# Reading a nanobody interface on a fish pyrin domain protein

The target is a pyrin domain-containing protein from Cyprinoidei, the carps and their relatives. The site is a helical surface where a hydrophobic patch lies alongside charged side chains.

The target sequence: MGIFSLILLVNSLKELLEAELKEFQWHLQKDHECISKSDMEKQNRVKTVDKIMACFRPEEAVKITVDILRKMNQNNLAEQLENKHKKGNV

The starting binder, a 118-residue nanobody: EVQLVESGGGVVQPGGSLRLSCAASGFTLSDYFMAWYRQAAGIERELIASIIGEETRLYVDSVKGRFTISRDNSENTMYLQMNSLRAEDTGLYYCARNGEYSDYFDYWGQGTLVTVSS

Predicted starting complex, target first:
């Protein structure tokens, strides 16, 4: 469960351009108290996923990521992530 | 240029311990999602433990509580501490790096053999 979610998150963030990653991080710290603005300052994709996994259970982490991607109009990525998550779970 | 070299495998009795090492060159280990896989004879490789960033360490249920993944950034080396070893832990152990631009692990070591037998 957890490792599969980690793989999905890492692979999804690889699809974002650097500017899109910054927008993702802004939504992340704005929407969730566990993640502060300072937590996201100058963080790369690996460190971003690490913080998400430290704050949320794996299923919640995937859902949060899907939600932010949809807010960013990354609807294809959001759909792909959501579909892979459903197929990988029992 | 990118290389992963596993070491520390050997023969141990059930209940014993081993520490595997994965020395990385050509890249900075802490910048990547890294994993340990194992492969028993006749079976596909299975991911057993993973590490990303400073906080996240995840394990499959079969090794949870017995195996610990860790990393020494100054030595650019990843470790797998294996305790309470069982016969079913016998296999070839690989370290692997998740690729920057693909869903796949793009670099693998040659593997180190762990044999658990009486």
């Amino acid at each position: 469960m957890g490792i599969f979610s980690l793989i999905l998150l890492v692979n999804s963030l690889k699809e974002l351009l650097e500017a899109e990653l910054k927008e993702f991080q802004w939504h992340l710290q704005k929407d969730h108290e566990c993640i502060s603005k300072s937590d996201m300052e100058k963080q790369n994709r690996v460190k971003t996923v690490d913080k998400i996994m430290a704050c949320f259970r794996p299923e919640e982490a995937v859902k949060i990521t899907v939600d932010i991607l949809r807010k960013m109009n990354q609807n294809n990525l959001a759909e792909q992530l959501e579909n892979k998550h459903k197929k990988g779970n029992v | 240029e990118v290389q992963l070299v596993e070491s520390g495998g050997g023969v141990v009795q059930p209940g014993g311990s081993l520490r595997l090492s994965c020395a990385a060159s050509g890249f900075t280990l802490s910048d990547y999602f890294m994993a340990w896989y194992r492969q028993a004879a006749g079976i596909e490789r299975e991911l057993i433990a993973s590490i990303i960033g400073e906080e996240t360490r995840l394990y499959v249920d079969s090794v949870k509580g017995r195996f610990t993944i860790s990393r020494d950034n100054s030595e650019n080396t990843m470790y797998l501490q294996m305790n309470s070893l069982r016969a079913e832990d016998t296999g070839l152990y690989y370290c692997a790096r998740n690729g920057e631009y693909s869903d796949y692990f793009d670099y693998w070591g040659q593997g180190t053999l762990v044999t658990v037998s009486s």

In the starting model, the binder's CDR1 and CDR2 loops cover target residues including I3, L6, I7 and V46. CDR2 also meets target D50, while CDR3 reaches target N11, K14 and K84. Numbering runs sequentially along each chain rather than by an antibody scheme.

All structures and binding changes here are computed predictions, unconfirmed by measurement. Each design makes one replacement in the baseline, the best binder so far.

## 1. Design S50E

Would the S50E variant be preferred over the baseline for engaging the target? No, the baseline is predicted to bind far better.

Binder S50, in CDR2, just grazes target I3 and L6. With glutamate there, no reliable binding pose emerges. A longer, charged side chain is probably hard to accommodate against these hydrophobic residues.

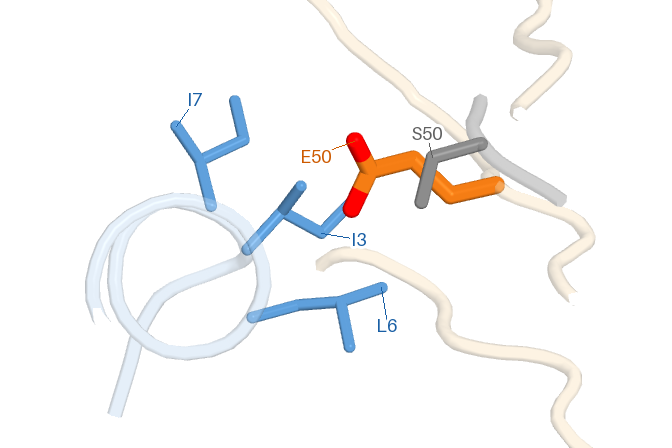
S50E, with the old side chain in gray, the new one in orange, and target I3, L6 and I7 in blue. Each close-up shows one of several predicted models, with close polar atoms joined by dashes; the text follows the consensus of the predictions, so the two can differ.

## 2. Design D103I

Tighter or looser binding after D103I? Looser, by prediction.

In CDR3, binder D103 rests against target N11 and forms a salt bridge with target K84. The variant cannot be placed with confidence. Isoleucine offers neither charge nor side-chain hydrogen bonding, which may make it a poor match for this polar area.

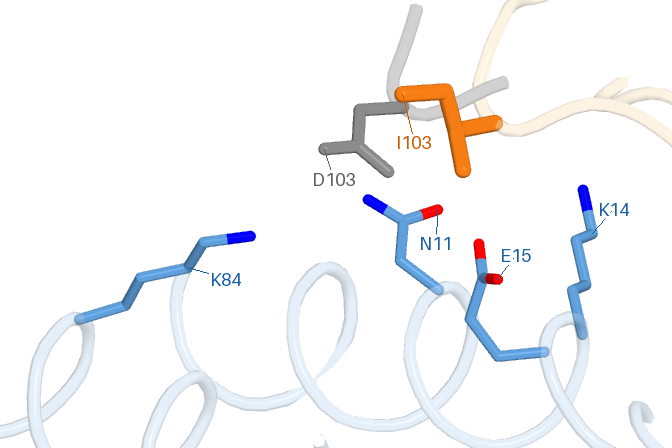
D103I with target N11, K14, E15 and K84.

## 3. Design T56K

Is it true that T56K would impair recognition of the target? True, modelled recognition suffers badly.

Binder T56, in CDR2, hydrogen-bonds to target D50 through both backbone and side chain, and leans on target M53. Lysine might seem a natural partner for aspartate, yet it yields no convincing complex. Threonine's compact fit likely matters more than an opposite charge.

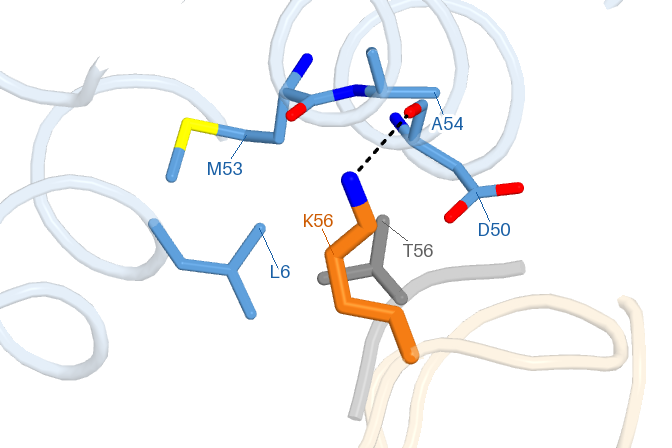
T56K with target L6, D50, M53 and A54.

## 4. Design E55H

True or false: would E55H boost the binder's affinity? True, predicted affinity goes up, and E55H joins the baseline.

This CDR2 position keeps its backbone hydrogen bond to target D50, although binder T56 loses its bond to that residue's backbone. The gain plausibly comes from removing a negative charge beside the target's aspartate.

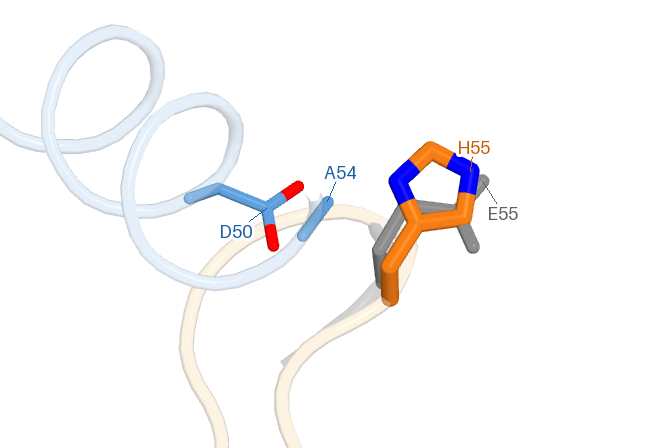
E55H with target D50 and A54.

## 5. Design L58M

Does the L58M variant hold on to the target more tightly? Seemingly not; its computed grip stays similar.

Binder L58, in CDR2, sits against target G2, I3 and L6. Methionine keeps these contacts and reaches target M53, while binder S50 settles against target I3. The extra packing brings no clear benefit, so the baseline keeps leucine.

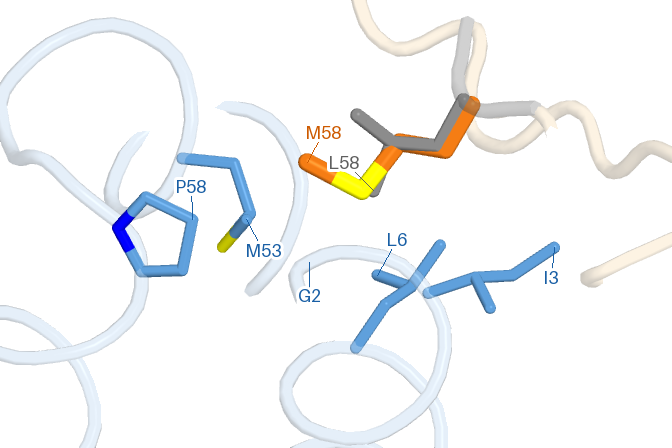
L58M with target G2, I3, L6, M53 and P58.

## 6. Design Y59I

Is the Y59I variant predicted to be the better binder here? No, it is predicted to be worse.

At this CDR2 position, tyrosine and isoleucine alike only brush target I3. The contacts do not explain the loss.

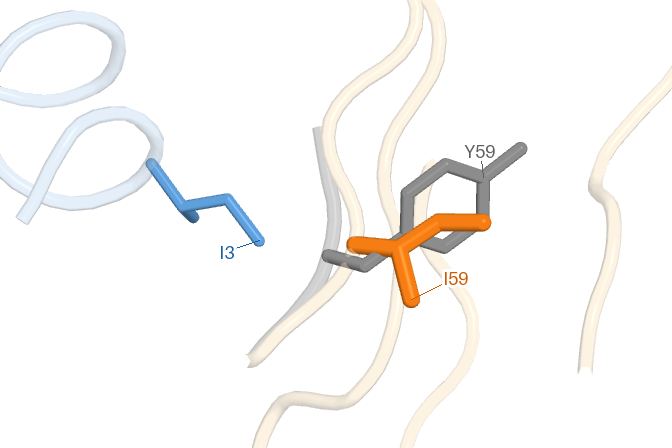
Y59I with target I3.

## 7. Design N98D

Would the N98D variant be preferred over the baseline? Yes, it is expected to bind better, and N98D is carried forward alongside E55H.

Binder N98, in CDR3, hydrogen-bonds to target K14. Aspartate has nearly the same shape but carries a negative charge, turning that contact into a salt bridge. Pairing charges without adding bulk is the likely advantage.

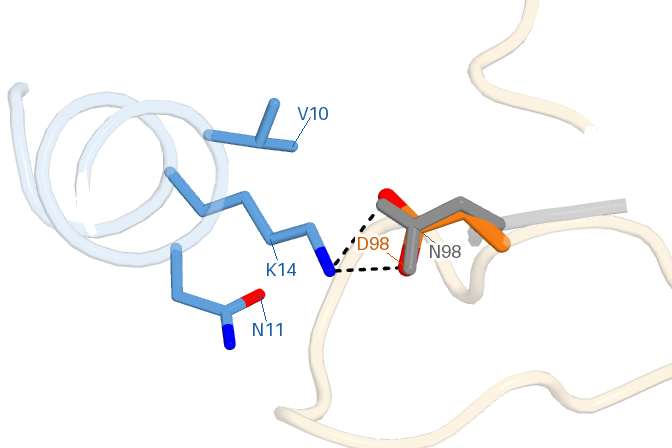
N98D with target V10, N11 and K14.

## 8. Design G53R

Tighter or looser binding after G53R? Much looser, according to the prediction.

Binder G53, in CDR2, lies just within reach of target V46 and D50. Arginine leaves the binder without a dependable pose. It may crowd the interface, or disturb a loop shape that relies on glycine's flexibility.

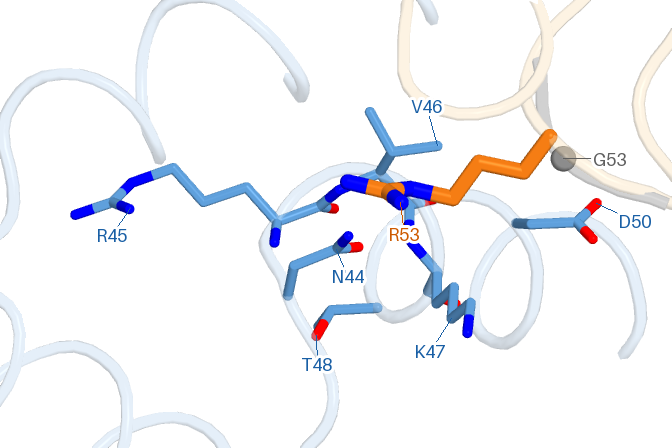
G53R laid onto the earlier design's pose, with target N44, R45, V46, K47, T48 and D50.

## 9. Design T56I

Is it true that T56I would impair recognition? True, and the predicted loss is large.

In this baseline, binder T56 contacts target L6 and M53 and hydrogen-bonds to target D50. Isoleucine is branched like threonine, but it is bigger and has no hydroxyl. No trustworthy pose results, perhaps because the aspartate now faces hydrocarbon where it had a polar partner.

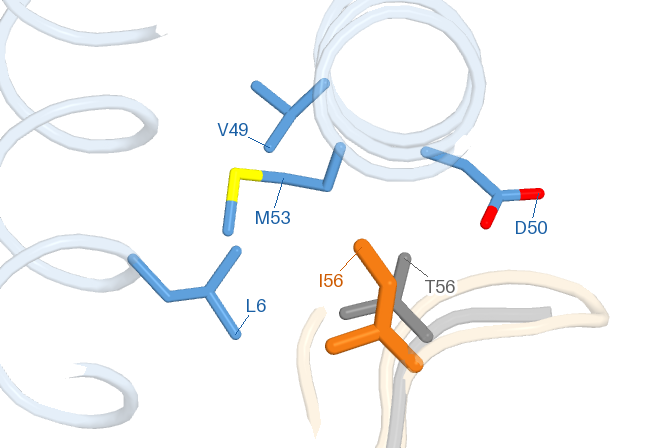
T56I with target L6, V49, D50 and M53.

## 10. Design T56A

True or false: would T56A boost affinity? False; computed affinity goes down.

Alanine still touches target M53 but loses target L6 and the hydrogen bonds to D50. A new contact between binder H55 and target A54 does not make up for this. The drop is milder than with lysine or isoleucine, suggesting that losing the hydroxyl hurts and added bulk hurts further.

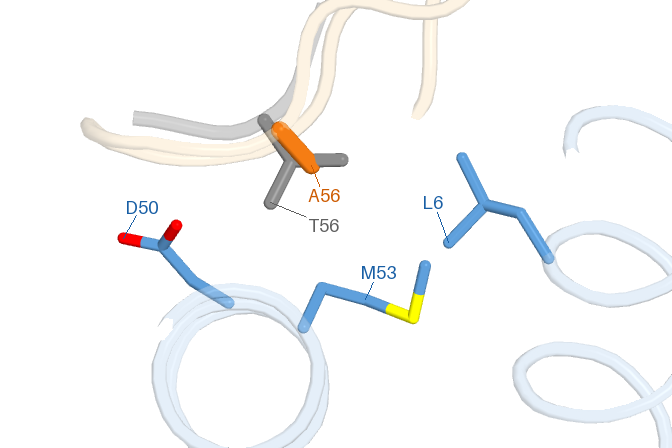
T56A with target L6, D50 and M53.

## 11. Design D31M

Does the D31M variant hold on more tightly? Seemingly not; its modelled grip is about the same, and the baseline stands.

Binder D31, in CDR1, skims target V46. Methionine also approaches target N44 but packs closely against neither, as might be expected at the rim of an interface.

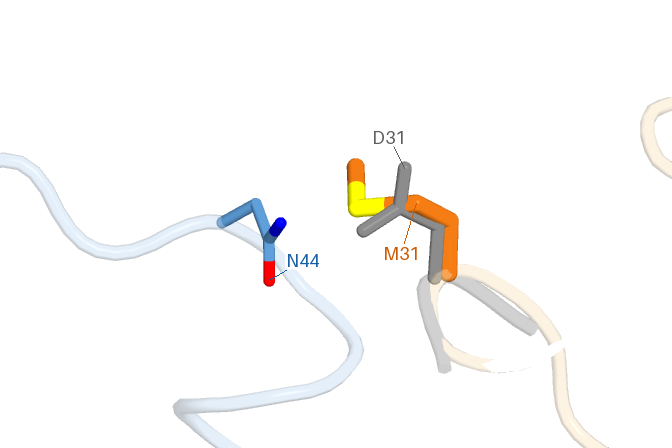
D31M with target N44.

## 12. Design L58M

Is L58M predicted to give the better binder on the current baseline? Yes, it is predicted better, and it joins E55H and N98D.

Methionine again keeps leucine's contacts with target G2, I3 and L6, and now reaches both M53 and P58 on the target. Binder D103 also gains a backbone hydrogen bond to target N11. The longer, flexible side chain may cover the patch more fully here. Only N98D separates this design from design 5, so a replacement's value seems to depend on its background.

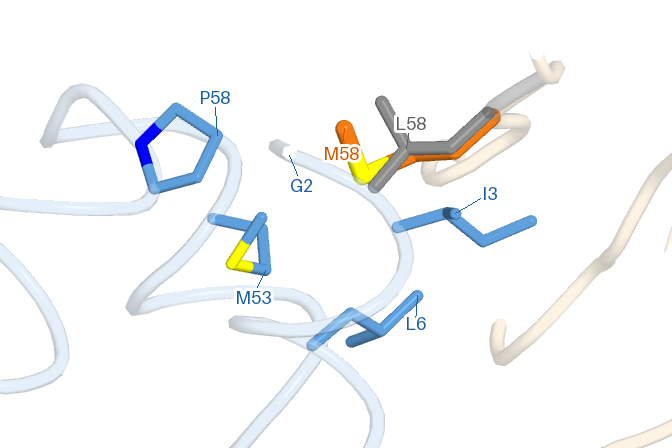
L58M with target G2, I3, L6, M53 and P58.

## 13. Design S50Y

Would the S50Y variant be preferred for engaging the target? No, the baseline is predicted to bind better.

Binder S50 now rests on target I3, and tyrosine extends that contact to L6 and I7. But binder F33 trades those same target residues, L6 and I7, for K14, R45 and V46, and binder M58 loses target M53. Together with S50E, this suggests there is room only for a small side chain.

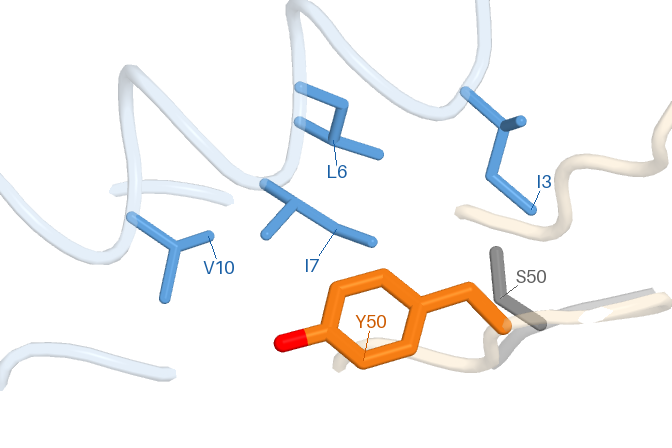
S50Y with target I3, L6, I7 and V10.

## 14. Design I52T

Tighter or looser binding after I52T? Far looser, as modelled.

Binder I52, in CDR2, nestles among target L6, V46 and V49. The smaller, more polar threonine no longer reaches V49. Binder F33 also loses target V10, and binder T56 loses target M53, so isoleucine appears to support the packing around it.

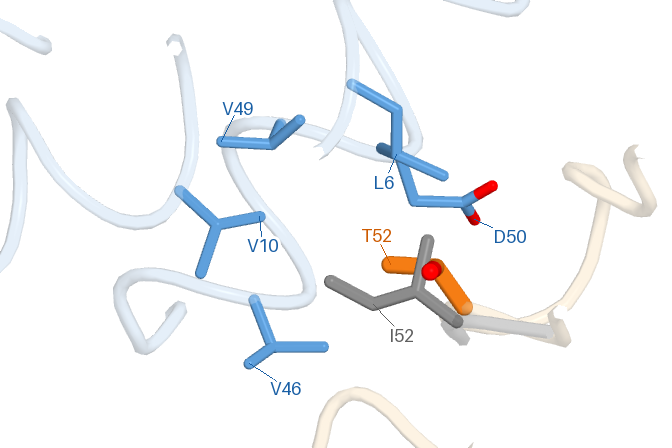
I52T with target L6, V10, V46, V49 and D50.

## 15. Design S30G

Is it true that S30G would impair recognition? Not true; predicted recognition stays steady.

Either residue makes only glancing contact with target V46 from this CDR1 position. Binder D103 loses its backbone hydrogen bond to target N11 at no evident cost. The baseline keeps serine.

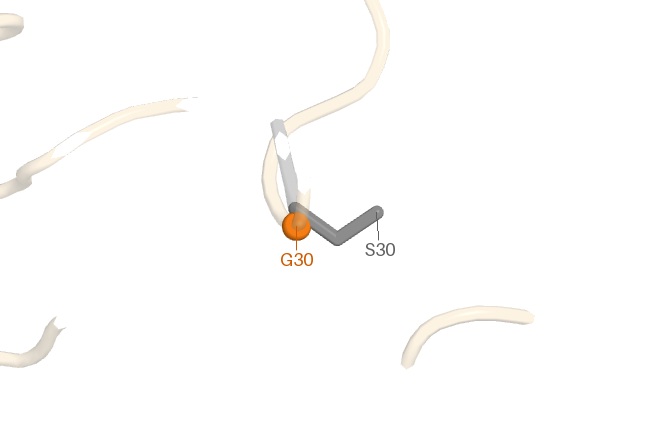
S30G, with no target residue close enough to draw.

## 16. Design S102G

True or false: would S102G boost affinity? False; expected affinity stays level, and the baseline is unchanged.

Binder S102, in CDR3, hydrogen-bonds to target K14 through its backbone. Glycine does the same, which probably explains the tolerance. The backbone bond from binder D103 to target N11 again disappears.

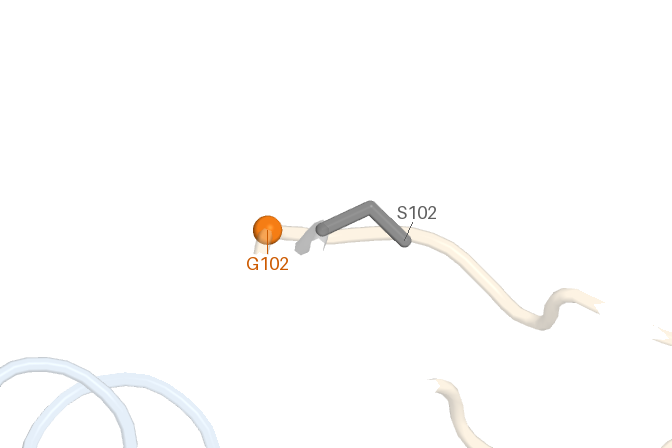
S102G, with no target residue near enough to show.

## 17. Design H55T

Does the H55T variant hold on to the target more tightly? Seemingly not; its predicted grip is similar, so histidine stays.

Threonine keeps the backbone hydrogen bond to target D50 and swaps histidine's packing against that residue for a side-chain hydrogen bond. That such different residues fare alike fits the idea that glutamate's charge is the drawback at this position.

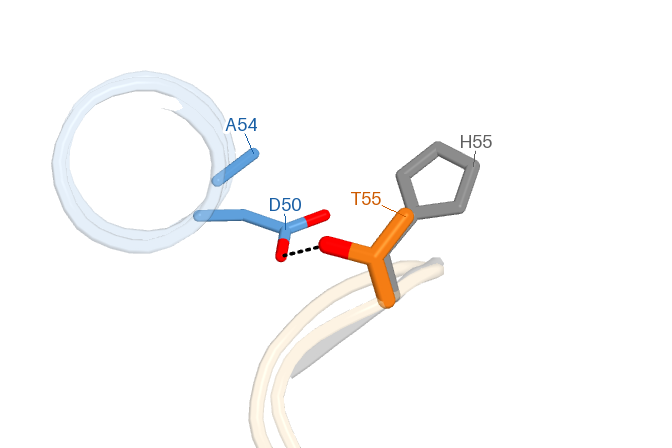
H55T with target D50 and A54.

## What this target wants from a binder

The best design overall is E55H+N98D+L58M. It is predicted to bind far better than the start, and its interface is modelled with moderate confidence.

Its sequence: EVQLVESGGGVVQPGGSLRLSCAASGFTLSDYFMAWYRQAAGIERELIASIIGEHTRMYVDSVKGRFTISRDNSENTMYLQMNSLRAEDTGLYYCARDGEYSDYFDYWGQGTLVTVSS

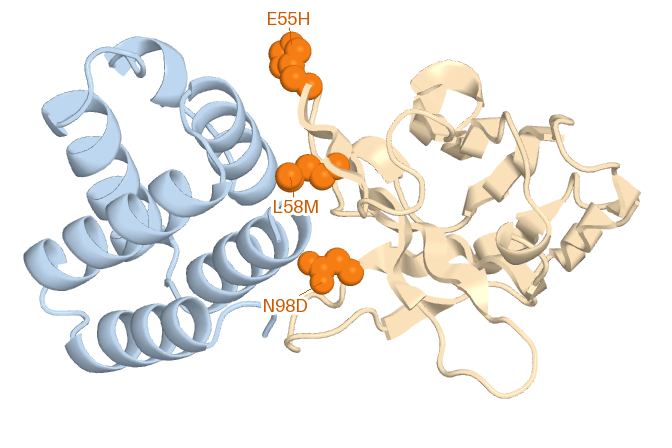
The final complex, with the target in pale blue, the binder in pale orange and the side chains of E55H+N98D+L58M as orange spheres.

The predictions favor hydrophobic cover for the target's nonpolar patch. Binder F33 lies on target L6, I7 and V10, framework L47 on target I3 and I7, and binder I52 on target L6, V46 and V49. Methionine at binder position 58 extends that cover to target M53 and P58, though its advantage appears only with N98D present.

Around the patch, they favor well-fitted polar partners: binder T56 for target D50, an uncharged neighbor at binder position 55, and binder D98 for target K14, which also bonds to the backbone of binder G99 and S102. Aspartate is preferred to isoleucine at binder position 103, although in the final model it lacks the salt bridge to target K84 and sits near the like charge of target E15.

The predictions argue against bulk at binder positions 50 and 53, a smaller polar residue at 52, giving up threonine at 56 and, for unclear reasons, isoleucine at 59. The replacements tried at binder positions 30, 31 and 102 make little predicted difference.